User: How does this starting nanobody sit on its target, a bacterial N-(5'-phosphoribosyl)anthranilate isomerase?

Target: MEPFIKVCGIQTVAEALGAIDAGANTLGFLIGLTHRAEDGISAATGKTIVEAVPDHIRTVLVTHLLDAAEIAEIARSVGVRAIQIHDDLPVVGVLELRRLLPDVELIKAIHVTGEDALQKAQEYEEYVDRLLLDSRTKDRLGGTGQTHDWNLSRKIVQTVSIPVILAGGLKPENVATAIGQVRPAGIDANSGLEQPDGTKDFDKIRAFARFGRQCRFPTT

Nanobody: EVQLVESGGGLVQAGGSLRLSCAASGFTGIIIPMTWYRQAPGKEREWVAAISRRLTAHYADSVKGRFTISRDNSKNTVYLQMNSLKPEDTAVYYCNVWFRPPGELAKDYWGQGTQVTVSS

Backbone model:
């Protein structure tokens, strides 16, 4: 099975095609975040990008919306192949998304902030195609955004039975270590693949993708 | 080969009860979630209840408090106890299993359905 190599926060056709040329096979679009995200795009812009990329590229709607019908309408309008549920859509909402969009892949993001992350992963794994582990440091007890404790992420990968994508602070400098420790089926990054001005750094994407080819999911 | 066999449907008066069962066979490995869906005449198929292999249950709002889903992992069988039935519960009820063959993405498997008719 080909590894999942995702570049998130794609805003333009040029960025999409450049990321693909650099070795990404999965592109993330932040849509339905009109209240908060600086790298968010409209559904119309997302549609333009999706229509411009090759059919074999996995296109992912990344959303914080909590209404399955609204998510499904956006996904249909854009024409994405997958949805990343990046907020607290409950299992019943996930079941409704499956009903509304039976041919669209579902990815549930799990925020790895404490031991409850394993319980959440086990709750959702039966209802989605993949998990994505978003590592965030718990701020009140001294965690940092620079340090990533992959032990819990590794435990999640060992426990669940579906492909797990590792995310959260990944960049070329740390991704080989992260893959070695966590053994994910794929990798995802956004800000770690940018130049200081926030534009995509295609040399970073190329290095990231090269390491990402080491990811495996058993196909026995 | 994979088979899902529903049983327990029938005609019942409003306020009555029925118990549906679905036996799953031909799966290799662990059956992940077991789910009941229903489809009323002229309507889209809708989910009713789901239960994980860890016995965590979820329900559609329209059936909460009246329906109870359960499963027996040793028999690969899921049950739906339907109490306080209403005419709007009239539908064909389908068993669904979302099963991941080794090395593949999960696939939905469906039973043939069992008719539930609730008369007023």
């Amino acid at each position: 099975m080909e590894p999942f190599i995702k570049v998130c926060g794609i805003q333009t056709v040029a960025e999409a095609l450049g990321a693909i040329d650099a070795g990404a096979n999965t592109l993330g679009f932040l849509i339905g975040l009109t209240h908060r995200a600086e790298d968010g795009i409209s559904a119309a812009t997302g549609k333009t990008i999706v229509e411009a990329v090759p059919d074999h590229i996995r296109t992912v709607l990344v959303t914080h919306l909590l209404d399955a019908a609204e998510i499904a309408e956006i996904a249909r309008s854009v024409g994405v192949r997958a949805i990343q549920i990046h907020d607290d859509l409950p299992v019943v909402g996930v079941l409704e998304l499956r009903r509304l969009l039976p041919d669209v892949e579902l990815i549930k993001a799990i925020h790895v902030t404490g031991e409850d992350a394993l319980q959440k992963a086990q709750e959702y794994e039966e209802y989605v195609d993949r998990l994505l582990l978003d590592s965030r440091t718990k701020d009140r007890l001294g965690g940092t955004g620079q340090t990533h404790d992959w032990n819990l992420s590794r435990k999640i990968v060992q426990t669940v039975s579906i492909p797990v994508i590792l995310a959260g602070g990944l960049k070329p400098e740390n991704v080989a270590t992260a893959i070695g420790q966590v053994r994910p089926a794929g990798i995802d990054a956004n800000s770690g693949l940018e130049q200081p001005d926030g534009t995509k750094d295609f040399d970073k994407i190329r290095a990231f993708a090269r390491f990402g080819r080491q990811c495996r999911f058993p196909t026995t | 080969e994979v088979q899902l066999v529903e049983s327990g449907g029938g005609l019942v008066q409003a306020g009555g009860s029925l118990r549906l069962s679905c036996a799953a066979s031909g799966f290799t490995g662990i059956i992940i979630p077991m789910t009941w869906y229903r489809q009323a005449p002229g309507k889209e198929r809708e989910w009713v209840a789901a239960i994980s292999r860890r016995l965590t249950a979820h329900y559609a709002d329209s059936v909460k408090g009246r329906f109870t889903i359960s499963r027996d992992n040793s028999k690969n069988t899921v049950y739906l106890q339907m109490n306080s039935l209403k005419p709007e519960d009239t539908a064909v009820y389908y068993c669904n299993v979302w099963f991941r063959p080794p090395g593949e993405l999960a696939k939905d498997y469906w039973g043939q359905g069992t008719q539930v008719t609730v008369s007023s």

Expert: All structures and binding outcomes here are predictions, with no measurements behind them. Numbering is sequential along each chain.

The nanobody's framework Trp47 rests on target Val92 and Leu95. CDR1 Pro33 lies against target Glu126, while CDR2 Arg53 forms salt bridges with target Glu125 and Glu126. In CDR3, Trp98 covers target Arg98 and the stretch from Glu126 to Asp129.

User: What does G103S do?

Expert: Binding is predicted to stay about the same. CDR3 Gly103 only grazes the target's chain ends, and serine merely brushes Thr219. The starting design remains the running best.

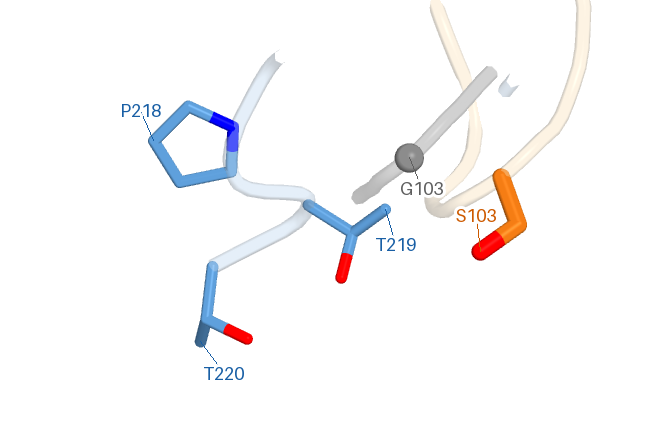
G103S near target Pro218, Thr219 and Thr220, with the old side chain gray, the new one orange and target residues blue. These views use one predicted model apiece and draw its polar contacts as dashes; some don't hold up in repeat predictions, and the text doesn't count them.

User: And S52N with R100F?

Expert: The pair is predicted to destabilize the complex severely. CDR2 Ser52 originally skims target Glu126 and Tyr127, and CDR3 Arg100 hydrogen-bonds to the backbone of target Asp129. The mutant has no reliable placement, and neither mutation can be blamed individually.

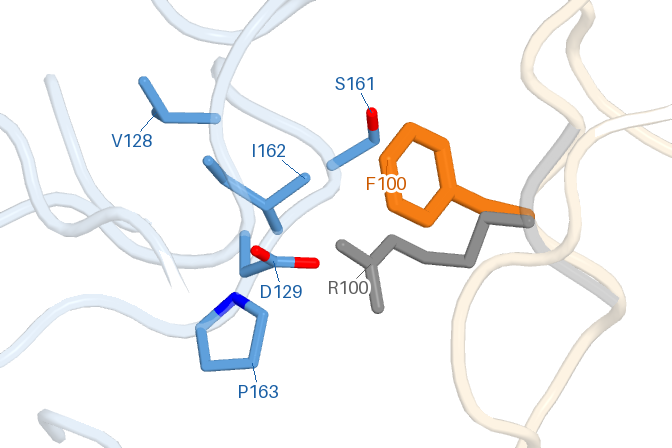
R100F, overlaid on the earlier pose, near target Asp129, Ile162 and Pro163.

User: What about L105E?

Expert: It is predicted to impair binding. CDR3 Leu105 has no consistent target contact, yet with glutamate the pose becomes uncertain. The contacts don't explain why.

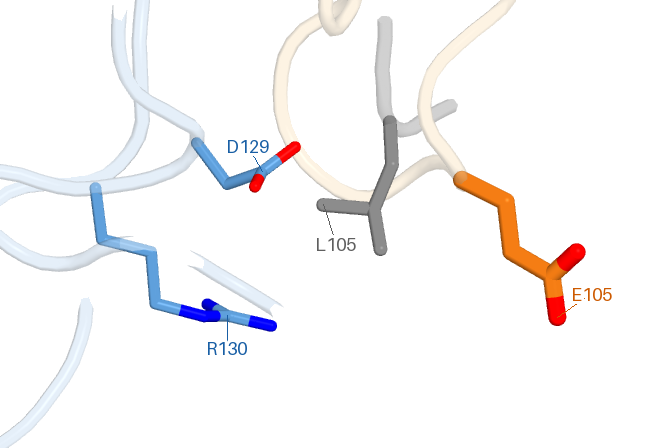
L105E, overlaid on the earlier pose, near target Asp129 and Arg130.

User: How does R53D fare?

Expert: Predicted binding is essentially unchanged. Aspartate loses the salt bridges to target Glu125 and Glu126 but keeps the backbone hydrogen bond to Glu126. The neighboring nanobody Arg54 now pairs with Glu125, which may compensate. The starting design stays.

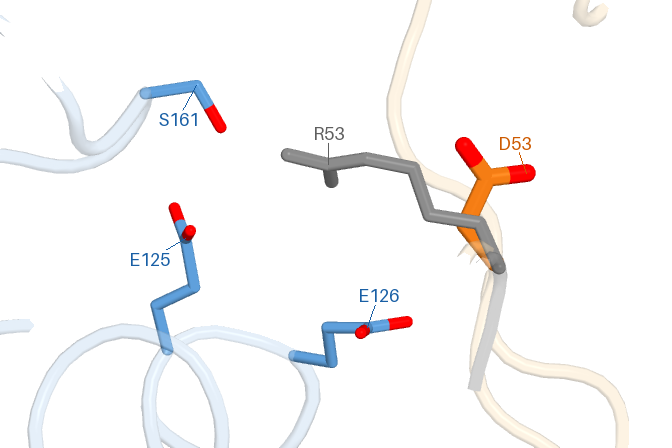
R53D near target Glu125, Glu126 and Ser161.

User: What happens with W98R?

Expert: This mutation is predicted to stabilize the complex, and the mutant becomes the running best. Arginine gives up much of tryptophan's broad packing for a salt bridge with target Asp129. That pairing seems to outweigh both the nearby like charge of the target's own Arg98 and the loss of that residue's salt bridge to nanobody Asp108.

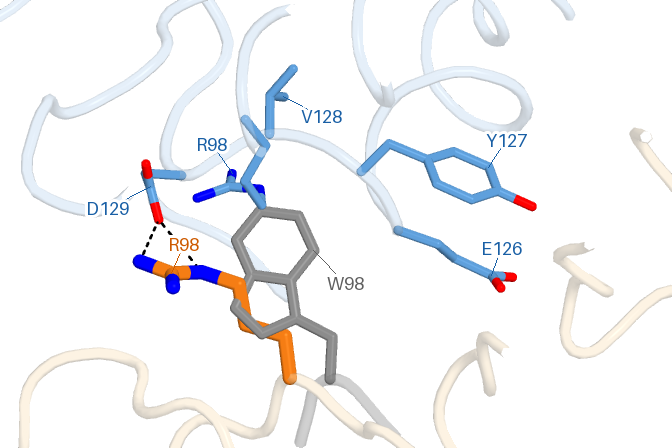
W98R near target Arg98, Tyr127 and Asp129.

User: And H58F on top of that?

Expert: H58F is predicted to impair binding, so it is dropped. CDR2 His58 sits against target Val91 and Val92; phenylalanine keeps both and also reaches Tyr127. Lost packing therefore isn't the explanation, though histidine's polarity may suit this spot.

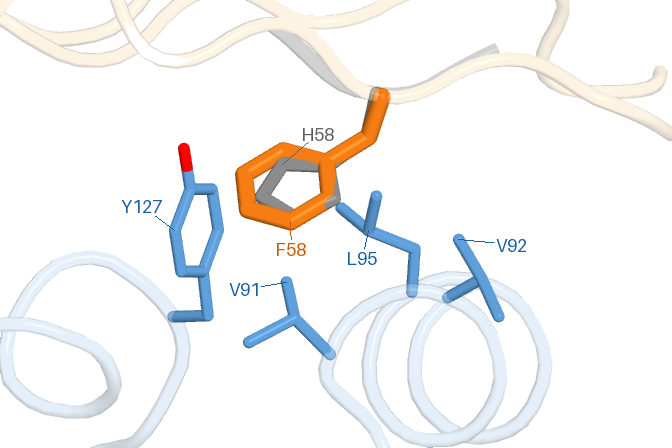
H58F near target Val91, Val92, Leu95 and Tyr127.

User: What does Y59W do?

Expert: The complex is predicted to be about as stable as before. Either ring at this CDR2 position only brushes target Val92, so the extra bulk apparently has little to engage. The running best is unchanged.

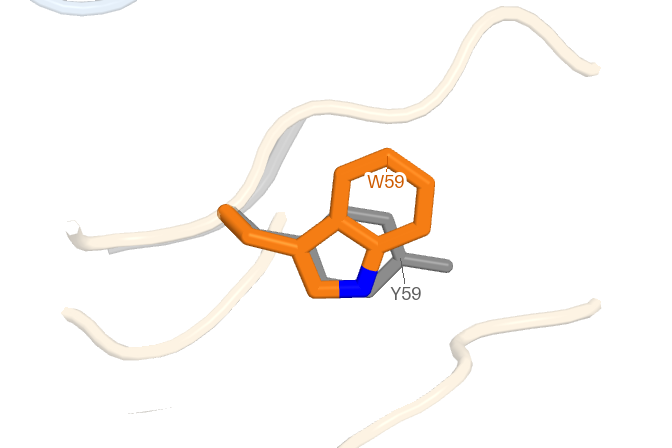
Y59W, with no target residue near enough to draw.

User: How about S52R?

Expert: It is predicted to impair binding sharply, leaving no dependable pose. Although the nearby target Glu126 could attract arginine, serine's spot beside Glu126 and Tyr127 probably has little room. Crowding would also fit the earlier asparagine mutant.

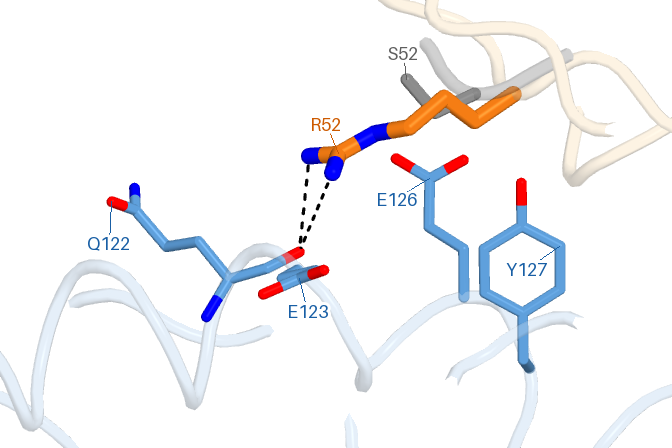
S52R near target Glu123, Glu126 and Tyr127.

User: And A106R?

Expert: That mutant is predicted to destabilize the complex and is set aside. CDR3 Ala106 lightly touches target Asp129, whereas arginine hydrogen-bonds to the backbone of target Glu125 and Val128. These bonds may not repay the cost of confining a long, charged side chain.

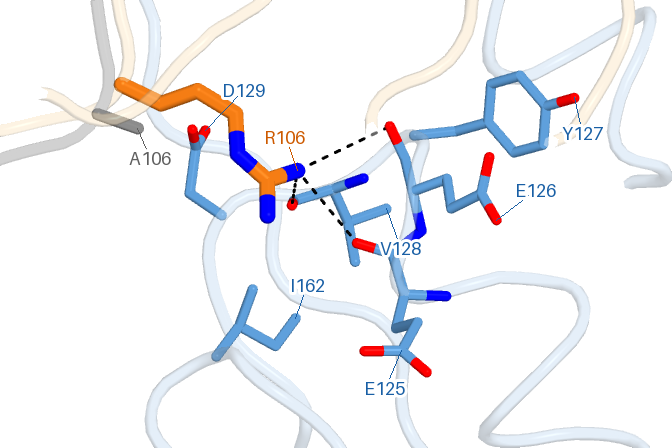
A106R near target Glu125, Val128 and Asp129.

User: What comes of E104L?

Expert: No real change in binding is predicted, and it isn't kept. Both side chains at this CDR3 position just graze target Met1, which suggests their charge matters little.

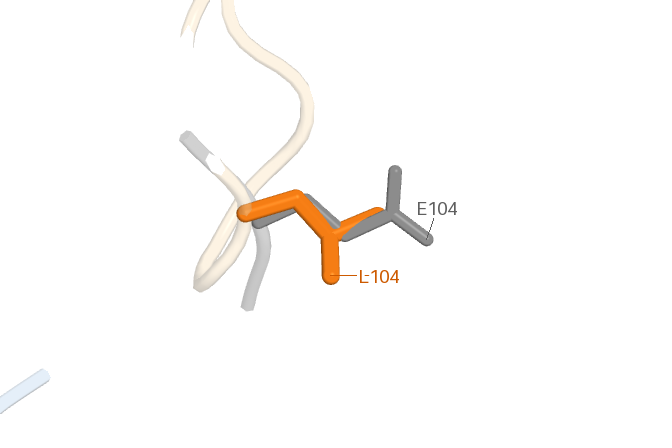
E104L, with no target residue close enough to show.

User: What about R54K?

Expert: Predicted binding holds steady. In the running best, CDR2 Arg54 lies against target Gln122 and forms salt bridges with Glu125 and Glu126. Lysine makes only glancing contact, so those bridges appear dispensable. Arginine stays.

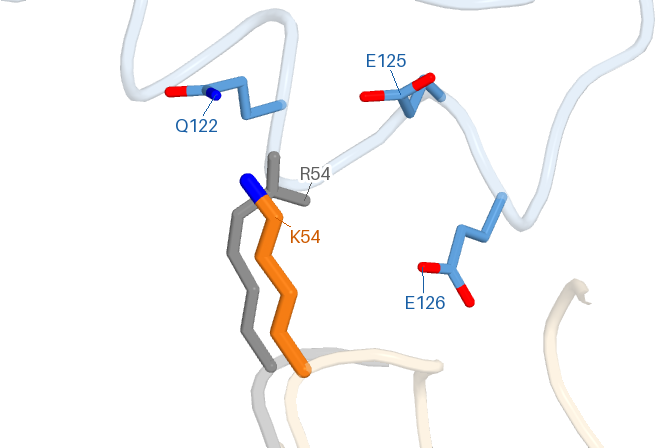
R54K near target Gln122, Glu125 and Glu126.

User: How does P33R fare?

Expert: It is predicted to destabilize the complex greatly. Proline sits directly against target Glu126, and with arginine no convincing pose emerges. The likely problem is too much bulk, despite the complementary charge.

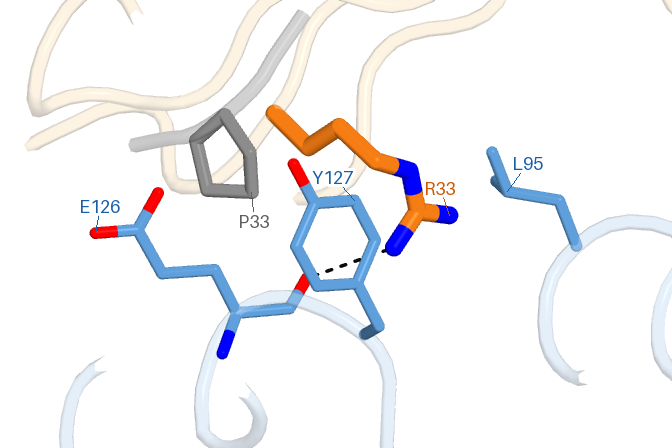
P33R near target Leu95, Glu126 and Tyr127.

User: And P33A with R100A?

Expert: Together they are predicted to improve binding greatly, and both join W98R in the running best. Ala33 nestles against target Glu126 and Tyr127 and makes a backbone hydrogen bond to Glu126, plausibly using the amide hydrogen that proline lacks.

Ala100 gives up arginine's bond to target Asp129 and its packing on Pro163 and Phe217. Meanwhile, nanobody Arg98 gains hydrogen bonds to the backbone of target Glu126 and Val128. The loops may settle closer, but the credit can't be divided between the mutations.

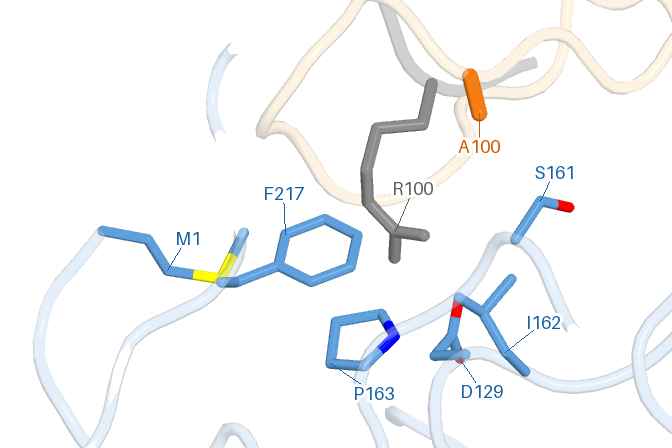
R100A near target Asp129, Pro163 and Phe217.

User: What does I32F do?

Expert: I32F is predicted to stabilize the complex and is carried forward. CDR1 Ile32 rests only on target Glu126, while phenylalanine also spans Glu125, Ser161 and Ile162. The broad ring likely buries more nonpolar surface, including the glutamates' hydrocarbon stems.

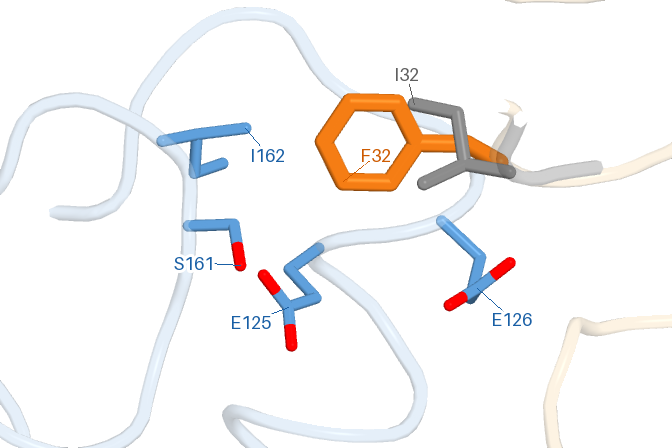
I32F near target Glu125, Glu126, Ser161 and Ile162.

User: And S52R with R53F?

Expert: The combination is predicted to impair binding heavily and is discarded. Nanobody Ser52 now sits snugly on target Glu126, and Arg53 pairs with Glu125 and Glu126, but the mutant has no trustworthy pose. S52R was already damaging alone, so this says little about Phe53.

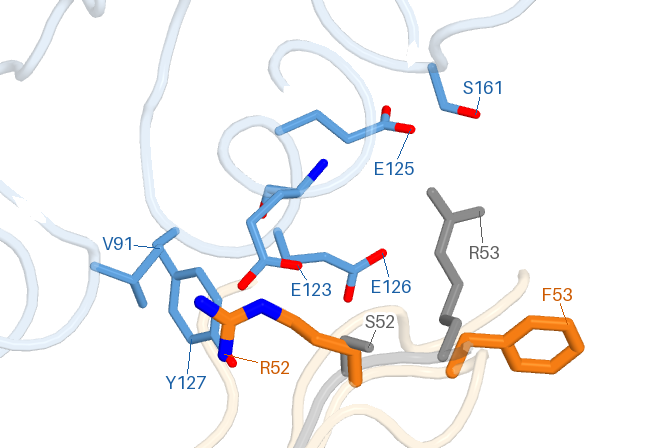
S52R and R53F, overlaid on the earlier pose, near target Glu125, Glu126 and Tyr127.

User: Which design is best overall?

Expert: The one carrying I32F, P33A, W98R and R100A. It is predicted to bind far better than the start, with a confidently modelled interface.

Final sequence: EVQLVESGGGLVQAGGSLRLSCAASGFTGIIFAMTWYRQAPGKEREWVAAISRRLTAHYADSVKGRFTISRDNSKNTVYLQMNSLKPEDTAVYYCNVRFAPPGELAKDYWGQGTQVTVSS

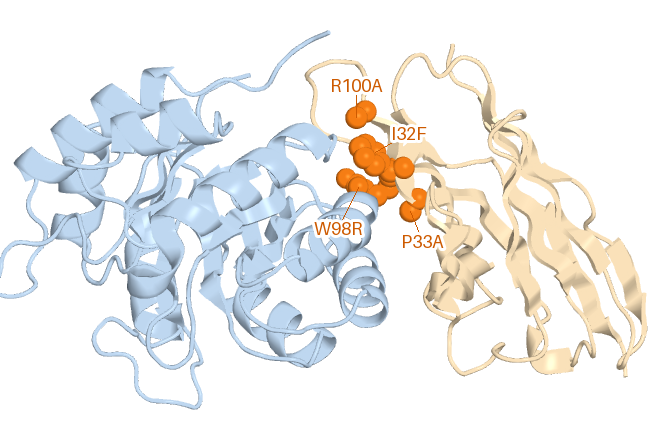
The final complex, with the target pale blue, the nanobody pale orange and side chains that differ from the start as orange spheres.

User: So what does this target want from a binder?

Expert: The predictions favor a close fit around target Glu125 to Asp129. On the nanobody, that means an aromatic ring at 32, small residues at 33 and 52, and arginine at 98 to reach Asp129 and the nearby backbone. Alanine at 100 is favored in combination with Ala33.

Around this core, nanobody Trp47, Ala50 and His58 cover the hydrophobic patch of target Val91, Val92 and Leu95, with His58 also hydrogen-bonding to Glu123. Framework Tyr37, Glu44 and Arg45 hold target Arg99, and CDR3 Leu105 rests on target Met1, Arg130 and Pro163.

Nanobody positions 53, 54, 59, 103 and 104 each tolerate a substitution. The predictions disfavor phenylalanine at 58, glutamate at 105, and arginine at 33, 52 or 106: even beside this acidic surface, positive charge seems to help only where it fits.